# Nanobody edits against a Pseudomonadota thioesterase

The target is a thioesterase from Pseudomonadota.

Target sequence: MNLWFRLIWMLLTSRLRPRAGIFDTTVLRMRVLPNDLDFNGHVNNGRYYTLADIGRMDFVLRTGAAKVALQRKAAPIVGDNMAKFRKDLKLFERYELHTRVLGWDEKWVFMEHRFVRGGRVGGLVLMRGLFRARDGVVTPAELLHDMQVDVPSPALPAWVAEWSAACDRLAGDVRAEEALAATPPAPGHRAPELPAARPGHLGGR

Starting nanobody, numbered sequentially rather than by an antibody scheme: EVQLVESGGGVVQPGGSLRLSCVASRIIVSLRNMAWYRQTPGNQRDWLATILSNGQLAYADSVKGRFTVSRDNAKNTVYLQMNSLRPEDTALYYCRDSDYPYWGQGTLVTVSS

Predicted starting complex, target first:
């Protein structure tokens, strides 16, 4: 389900919030609405991702990253999301959506979204994403240079780096599966013979 | 509760210098990303500079080359050294822990002859 009213409200009110540095946590104050709930009366698990999208849009607007991306005609792309669900948010409860950059590598920006109520984190979304222009990916280094903030990435938590590597392995596995399925056997193709065993043992070099 | 107390504001002539201080309690500034902001009447607060916990520095373009952020870990204090001050630098100056949207009263800097 689209959250067009919340998105439009965030956009209209953006200038009322501070213009933030890229290492600041931005905060949106929100309330659980009936259209956030699933059949069981809990916030829909997928809704955390769409709410996180709103927080991320607010963050890129307030930090000036959106202006720079637009100047490059680059669109934001979410590569991967993961969520940790800890404590349900109940209908009509007020909460804060906290958004921050954890760091970046040569390709990906890593961002964290926390759903906070009463000082407790009820849910957490980690994402990695990038900006893509017509002529390719805009790297985090290029984006930061255009923002005139030339600093190295903070160290990513080790588990974030491991998660990112797992996401890359998954993407690679899918591409390999697709390549195999798209390559029919050649007409008349005979399986190649096994490589000949090398006589003797391997000598060192 | 985290408390941040800004000080060192005052009146200074154009081209002058001023050093702001931010004394923190209930956090250790060397373990946090600490930032400076300013606000002019009728405008939103603007980010100026950040010192990351690892010691790296980031500056808004409007103050790059003129302002320097630093810290003294023994005094649990963050500083903003402001040089080559201009009348448009007149504002209320705030520090913050980058993760907490708490705003103190700030310290007023007035640049006028």
């Amino acid at each position: 389900m689209n959250l067009w009213f919340r998105l439009i409200w965030m956009l209209l009110t953006s200038r009322l919030r501070p213009r933030a540095g890229i290492f600041d946590t931005t905060v949106l104050r929100m309330r659980v609405l009936p259209n956030d709930l699933d059949f069981n009366g809990h916030v829909n698990n997928g809704r955390y991702y769409t709410l996180a999208d709103i927080g991320r849009m607010d963050f890129v607007l307030r930090t000036g990253a959106a202006k720079v991306a637009l100047q490059r005609k680059a669109a934001p792309i979410v590569g991967d999301n993961m969520a940790k669900f800890r404590k349900d948010l109940k209908l009509f409860e007020r909460y804060e959506l906290h958004t921050r950059v954890l760091g970046w590598d040569e390709k990906w920006v890593f961002m964290e979204h926390r759903f906070v109520r009463g000082g407790r984190v009820g849910g957490l979304v980690l994402m990695r994403g990038l900006f893509r222009a017509r002529d390719g990916v805009v790297t985090p280094a290029e984006l930061l240079h255009d923002m005139q903030v030339d600093v190295p990435s903070p160290a990513l938590p080790a588990w974030v780096a491991e998660w990112s590597a797992a996401c890359d392995r998954l993407a690679g596995d899918v591409r390999a599966e697709e390549a195999l399925a798209a390559t029919p056997p050649a007409p008349g193709h005979r399986a190649p013979e096994l490589p000949a065993a090398r006589p003797g043992h391997l000598g060192g070099r | 509760e985290v408390q941040l107390v800004e000080s060192g504001g005052g009146v200074v002539q154009p081209g002058g210098s001023l050093r702001l201080s931010c004394v923190a309690s209930r956090i250790i500034v060397s373990l946090r990303n600490m930032a400076w902001y300013r606000q002019t009447p009728g405008n939103q607060r603007d980010w100026l500079a950040t010192i990351l916990s690892n010691g790296q520095l980031a500056y808004a373009d409007s103050v790059k080359g003129r302002f320097t952020v630093s810290r003294d870990n023994a005094k649990n204090t963050v500083y903003l050294q402001m040089n080559s001050l201009r009348p448009e630098d007149t504002a209320l100056y705030y520090c913050r822990d980058s993760d907490y949207p708490y705003w103190g009263q700030g310290t007023l800097v007035t640049v006028s002859s």

Every structure and outcome here is a computed prediction, not a laboratory measurement.

Step 1. The binder edits are L to M at position 52 in CDR2 and R to Y at position 96 in CDR3. L52 rests against target F23, and R96 grazes target D24 and T25. The pair leaves the nanobody a far weaker predicted binder and is dropped. The variant has no reliable placement on the target, and either edit could be responsible.

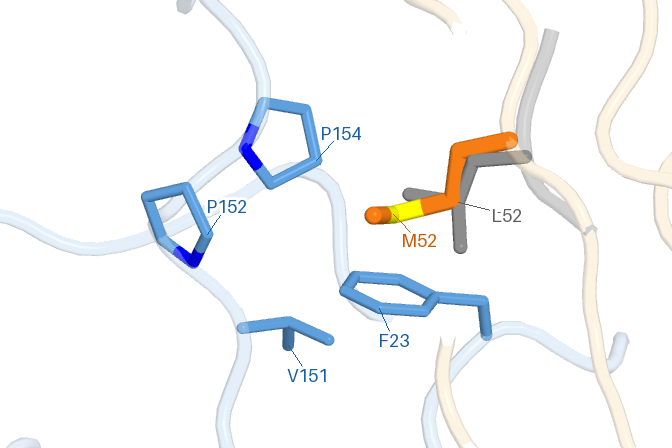
L to M at position 52 is shown with target F23, V151, P152 and P154, with the old side chain gray, the new one orange and target residues blue. These views use one predicted model apiece and draw its polar contacts as dashes; the text counts only contacts that most of the models share.

Step 2. The edit is L to D at position 31 in CDR1, where the leucine has no lasting contact with the target. With this edit included, the binder is expected to outbind the running best, and it becomes the new one. D31 makes no steady contact either, so the contacts do not explain the gain. An acidic side chain may simply suit this spot better than a hydrophobic one.

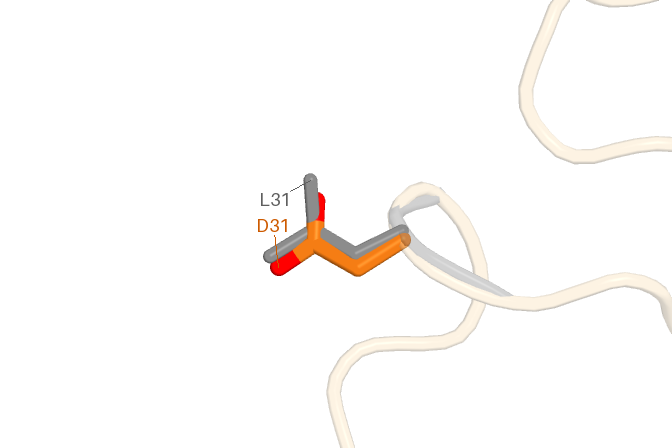
L to D at position 31 is shown, with no target residue near enough to draw.

Step 3. The edits are N to R at position 54 in CDR2 and P to D at position 101 in CDR3. N54 has no regular partner, while P101 lies against target V27. In the prediction the pair seems to help binding, and both edits carry forward.

D101 keeps the V27 contact and adds a salt bridge to target R29, whereas R54 stays unengaged. Elsewhere, binder N33 gains a hydrogen bond to the backbone of target F23, binder T50 bonds to target D24, and binder L52 reaches target P154. Binder Q56 leaves target P152, and binder D99 loses its salt bridge to target R100. The new charge pair is a plausible source of the gain, though the edits are not separated.

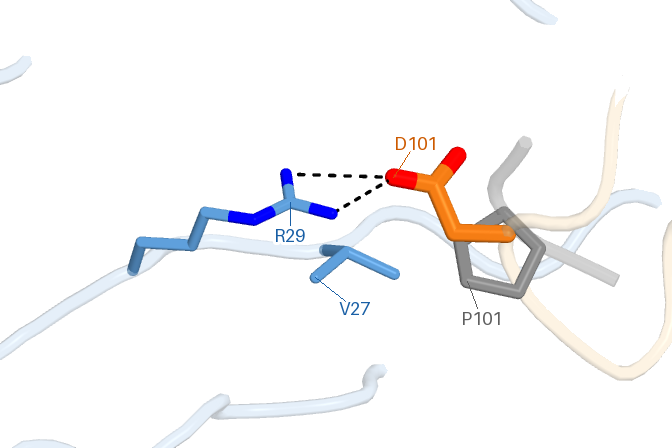
P to D at position 101 is shown with target V27 and R29.

Step 4. The edits are N to M at position 33 in CDR1 and R to N at position 96. In the running best, N33 and R96 hydrogen-bond to the target backbone at F23 and T25, respectively. The variant's modelled interaction loses much of its strength, and neither edit is kept. No dependable binding arrangement emerges, perhaps because methionine lacks the amide and asparagine lacks arginine's reach.

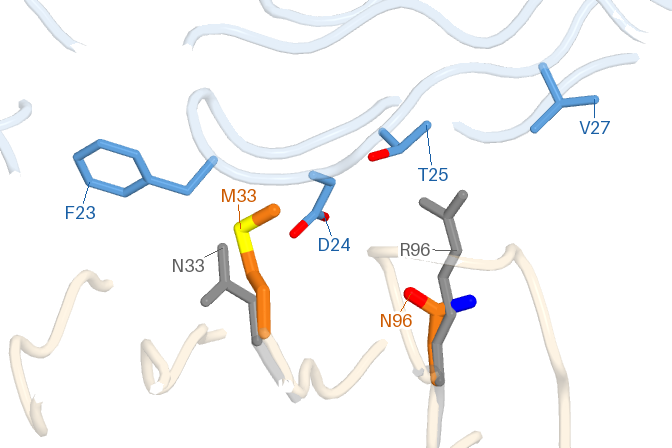
N to M at position 33 and R to N at position 96 are overlaid on the earlier pose, with target F23, D24, T25 and V27.

Step 5. The edit is N to I at position 33, replacing the amide that bonds to the backbone of target F23. It sharply impairs predicted binding and is discarded. The variant cannot be placed with confidence. Since this edit stands alone, position 33 itself is sensitive, probably because a branched hydrocarbon cannot supply the hydrogen bond.

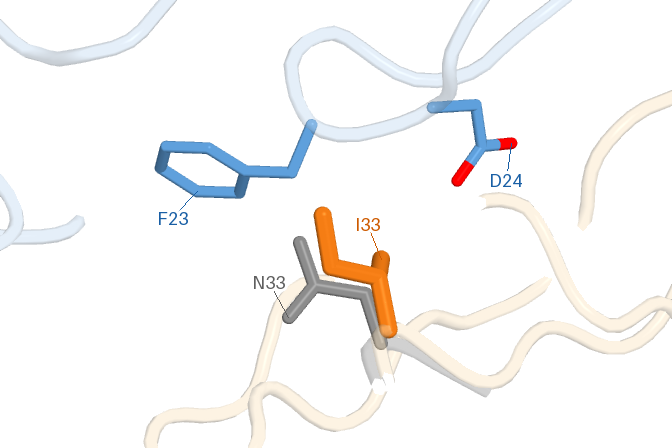
N to I at position 33 is overlaid on the earlier pose, with target F23 and D24.

Step 6. The edits are S to Y at position 98 and D to N at position 101, both in CDR3. S98 sits against target D24 and hydrogen-bonds to it, while its backbone bonds to target T25. D101 contacts target V27 and pairs with target R29. If the binder takes both edits, its complex is predicted to form far less readily, so the running best stays. No trustworthy pose remains. Tyrosine may be too bulky for the serine's place, and the lost charge may add to the cost.

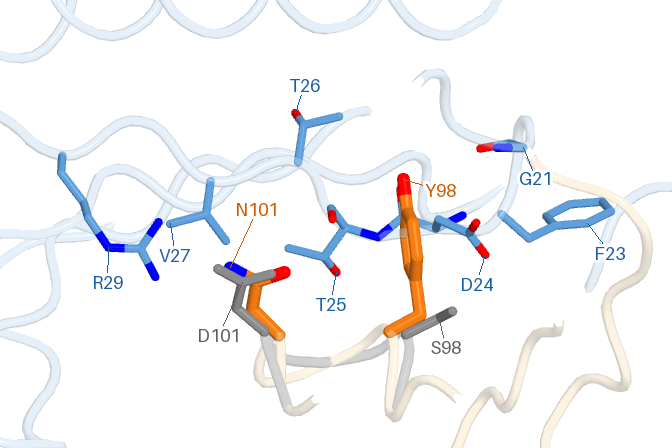
S to Y at position 98 and D to N at position 101 are overlaid on the earlier pose, with target G21, F23, D24, T25, T26, V27 and R29.

Step 7. The edits are R to N at position 54, restoring the starting residue, and L to I at position 57, both in CDR2. R54 has no stable contact, and L57 brushes target V151. The pair leaves the nanobody a stronger predicted binder and carries forward. N54 lightly touches target P154, I57 still brushes V151, and binder L52 gives up its packing against P154. These small shifts do not explain the gain or show which edit supplies it.

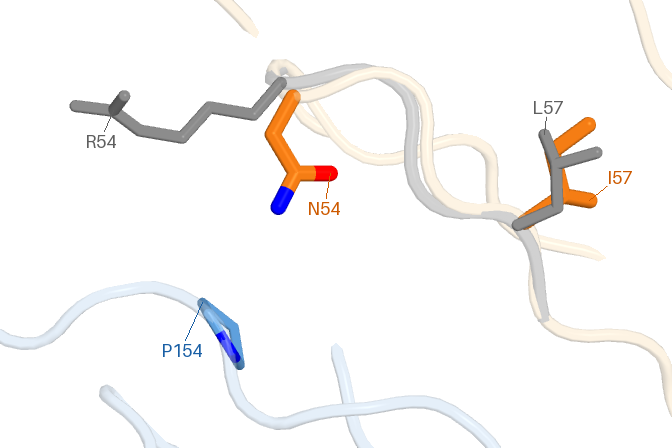
L to I at position 57 and R to N at position 54 are shown with target P154.

Step 8. The edits are R to Q at position 96 and Y to D at position 100, both in CDR3. R96 bonds to the backbone of target T25, and Y100 just reaches target H98. With these edits included, the binder is expected to fall far below the running best, and both are dropped. Its position on the target becomes uncertain. Glutamine may be too short to stand in for arginine, but removing the tyrosine ring could also matter.

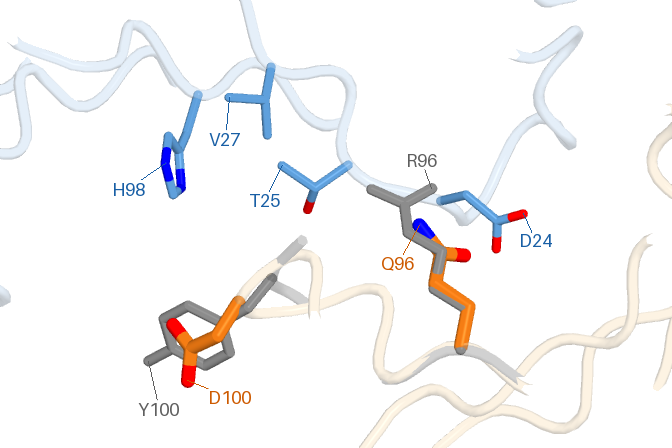
R to Q at position 96 and Y to D at position 100 are overlaid on the earlier pose, with target D24, T25, V27 and H98.

Step 9. The edits are S to A at position 53 in CDR2 and D to A at position 101. S53 has no consistent partner, while D101 meets target V27 and R29. The pair seems to hurt computed binding and is not kept. A101 only grazes V27 and cannot form the salt bridge, which probably accounts for the decline, since A53 stays unengaged. New salt bridges from binder R96 to target D24 and from binder D99 to target R100 do not make up the difference.

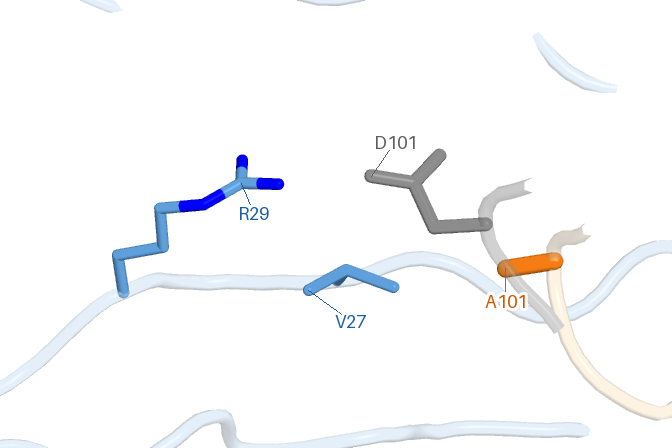
D to A at position 101 is shown with target V27 and R29.

Step 10. The edits are A to K at position 35 in CDR1 and R to Q at position 96. A35 lightly touches target D24, and R96 bonds to the backbone of target T25. The variant's predicted interaction is much weaker than that of the running best, which stays. No convincing pose appears. Although lysine could in principle pair with D24, it may not fit in alanine's space, and losing R96 could be enough by itself.

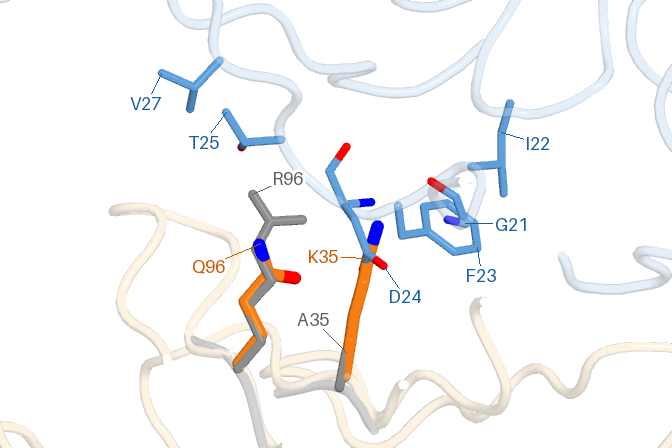
A to K at position 35 and R to Q at position 96 are overlaid on the earlier pose, with target G21, I22, F23, D24, T25 and V27.

Step 11. The edits are N to V at position 33 and D to L at position 99 in CDR3. N33 bonds to the backbone of target F23, and the backbone of D99 bonds to target T25. The pair severely impairs modelled binding and is discarded. The new contacts cannot be read reliably. Valine, like methionine and isoleucine before it, removes the polar group at position 33, a likely cause, though L99 may contribute.

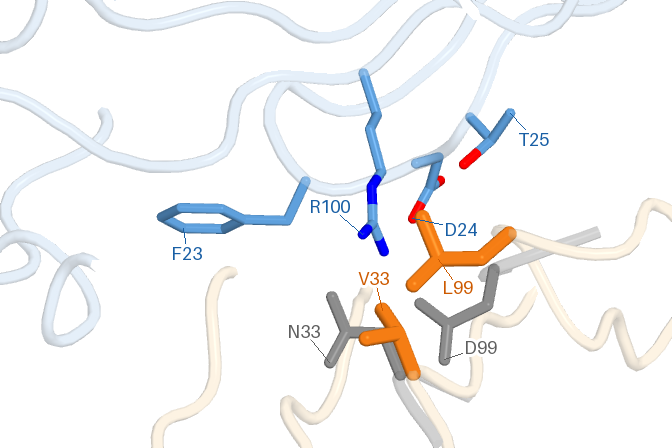
D to L at position 99 and N to V at position 33 are overlaid on the earlier pose, with target F23, D24, T25 and R100.

Step 12. The edits are A to N at position 35 and A to I at position 58 in CDR2. A35 skims target D24, and A58 lies against target F23. If the binder takes both, the complex is expected to form much less readily, so neither is kept. The variant finds no well-defined placement. Both edits enlarge a small side chain next to the target, which suggests crowding at one site or both.

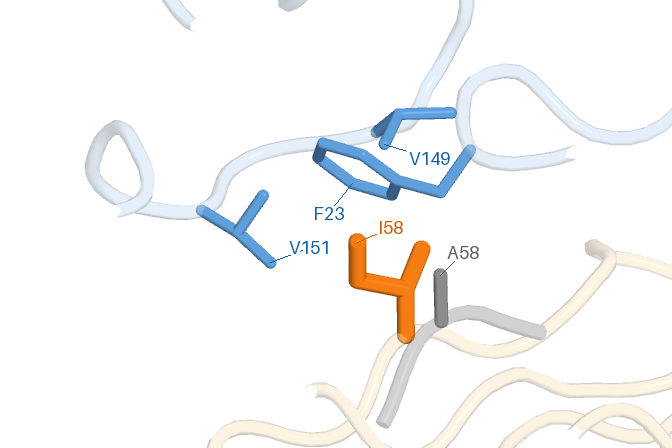
A to I at position 58 is shown with target F23, V149 and V151.

Step 13. The edits are D to E at position 31 and D to Y at position 99. D31 has no lasting contact, and D99 bonds through its backbone to target T25. The pair leaves the nanobody a weaker predicted binder and is dropped. Y99 preserves the backbone bond and leans on target R100, while E31 remains unengaged. The contacts do not explain the loss, although an acid may be preferable near the positive charge of R100.

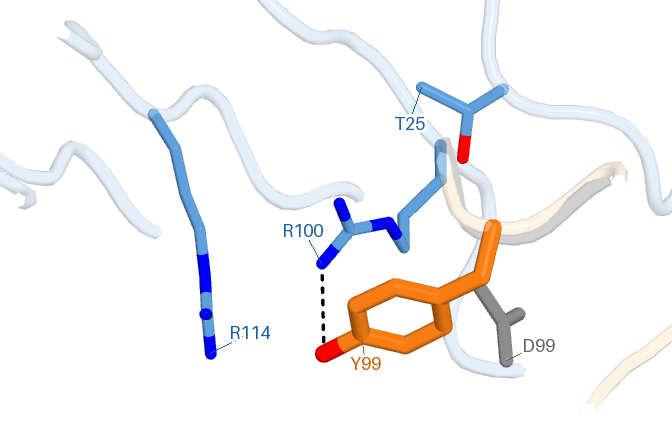
D to Y at position 99 is shown with target T25, R100 and R114.

Step 14. The edit is R to L at position 96, replacing the side chain that bonds to the backbone of target T25. With it included, the binder is predicted to underperform the running best by a wide margin, so R96 stays. No reliable pose is found. This edit isolates position 96, and the result suggests a need for arginine's long, charged hydrogen-bond donor, consistent with the variants carrying tyrosine, asparagine or glutamine there.

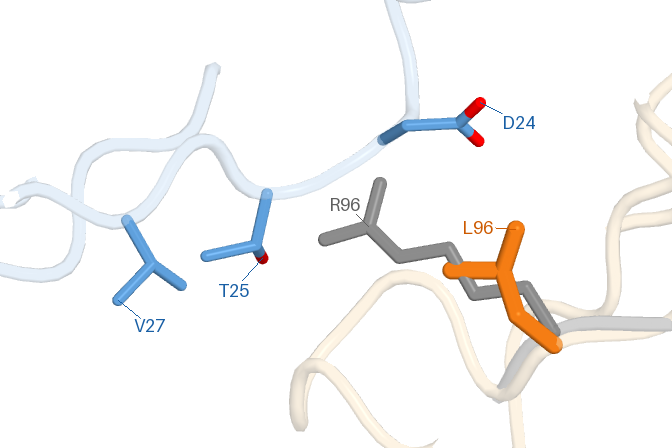
R to L at position 96 is overlaid on the earlier pose, with target D24, T25 and V27.

Step 15. The edits are S to P at position 53 and D to N at position 101. S53 has no steady partner, while D101 touches target V27 and pairs with target R29. The pair seems to hurt predicted binding and is not kept.

N101 retains the V27 contact without the salt bridge, and P53 stays unengaged. Binder L52 regains target P154 and binder D99 regains target R100, but binder W47 loses its backbone hydrogen bond to target R19. As in step 9, the missing charge is a likely cause, though position 53 changes in both steps.

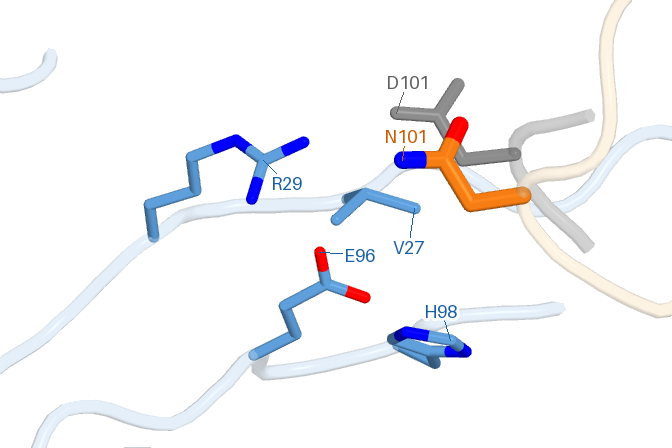
D to N at position 101 is shown with target V27, R29, E96 and H98.

The best design overall comes from step 7 and is predicted to bind far better than the start. It carries L to D at position 31, L to I at position 57 and P to D at position 101.

Final sequence: EVQLVESGGGVVQPGGSLRLSCVASRIIVSDRNMAWYRQTPGNQRDWLATILSNGQIAYADSVKGRFTVSRDNAKNTVYLQMNSLRPEDTALYYCRDSDYDYWGQGTLVTVSS

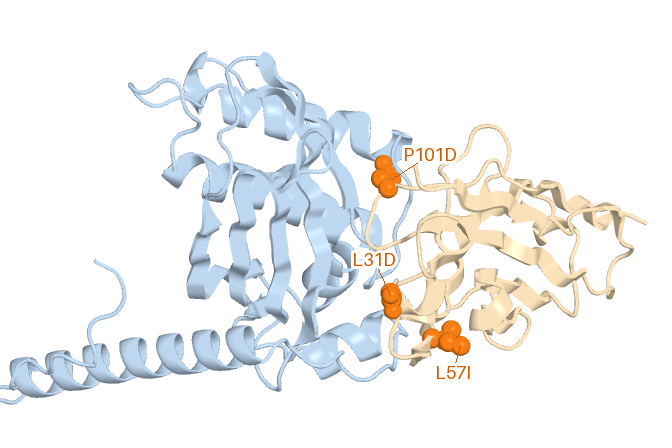
The whole final complex is shown with the target pale blue, the binder pale orange and the side chains that differ from the start as orange spheres.

The predictions favor a binder that holds the target stretch from P18 to T25 with both framework and CDR residues. Binder Y37, Q44, R45, W47 and W103 cover target P18 to G21, and binder D61 and K64 meet target Q148, although no step tests these positions.

The clearest preferences in the binder are for asparagine at 33 and arginine at 96, whose side chains hydrogen-bond to the target backbone. Paired edits suggest, less firmly, serine at 98 and alanine at 35 beside target D24, alanine at 58 against target F23, and aspartate at 101 facing target R29. Aspartate at 31 is also favored over leucine, without a contact to explain it. The predictions argue against hydrophobic residues at binder position 33, replacing R96, adding bulk at 35, 58 or 98, and removing the negative charge at 99 or 101.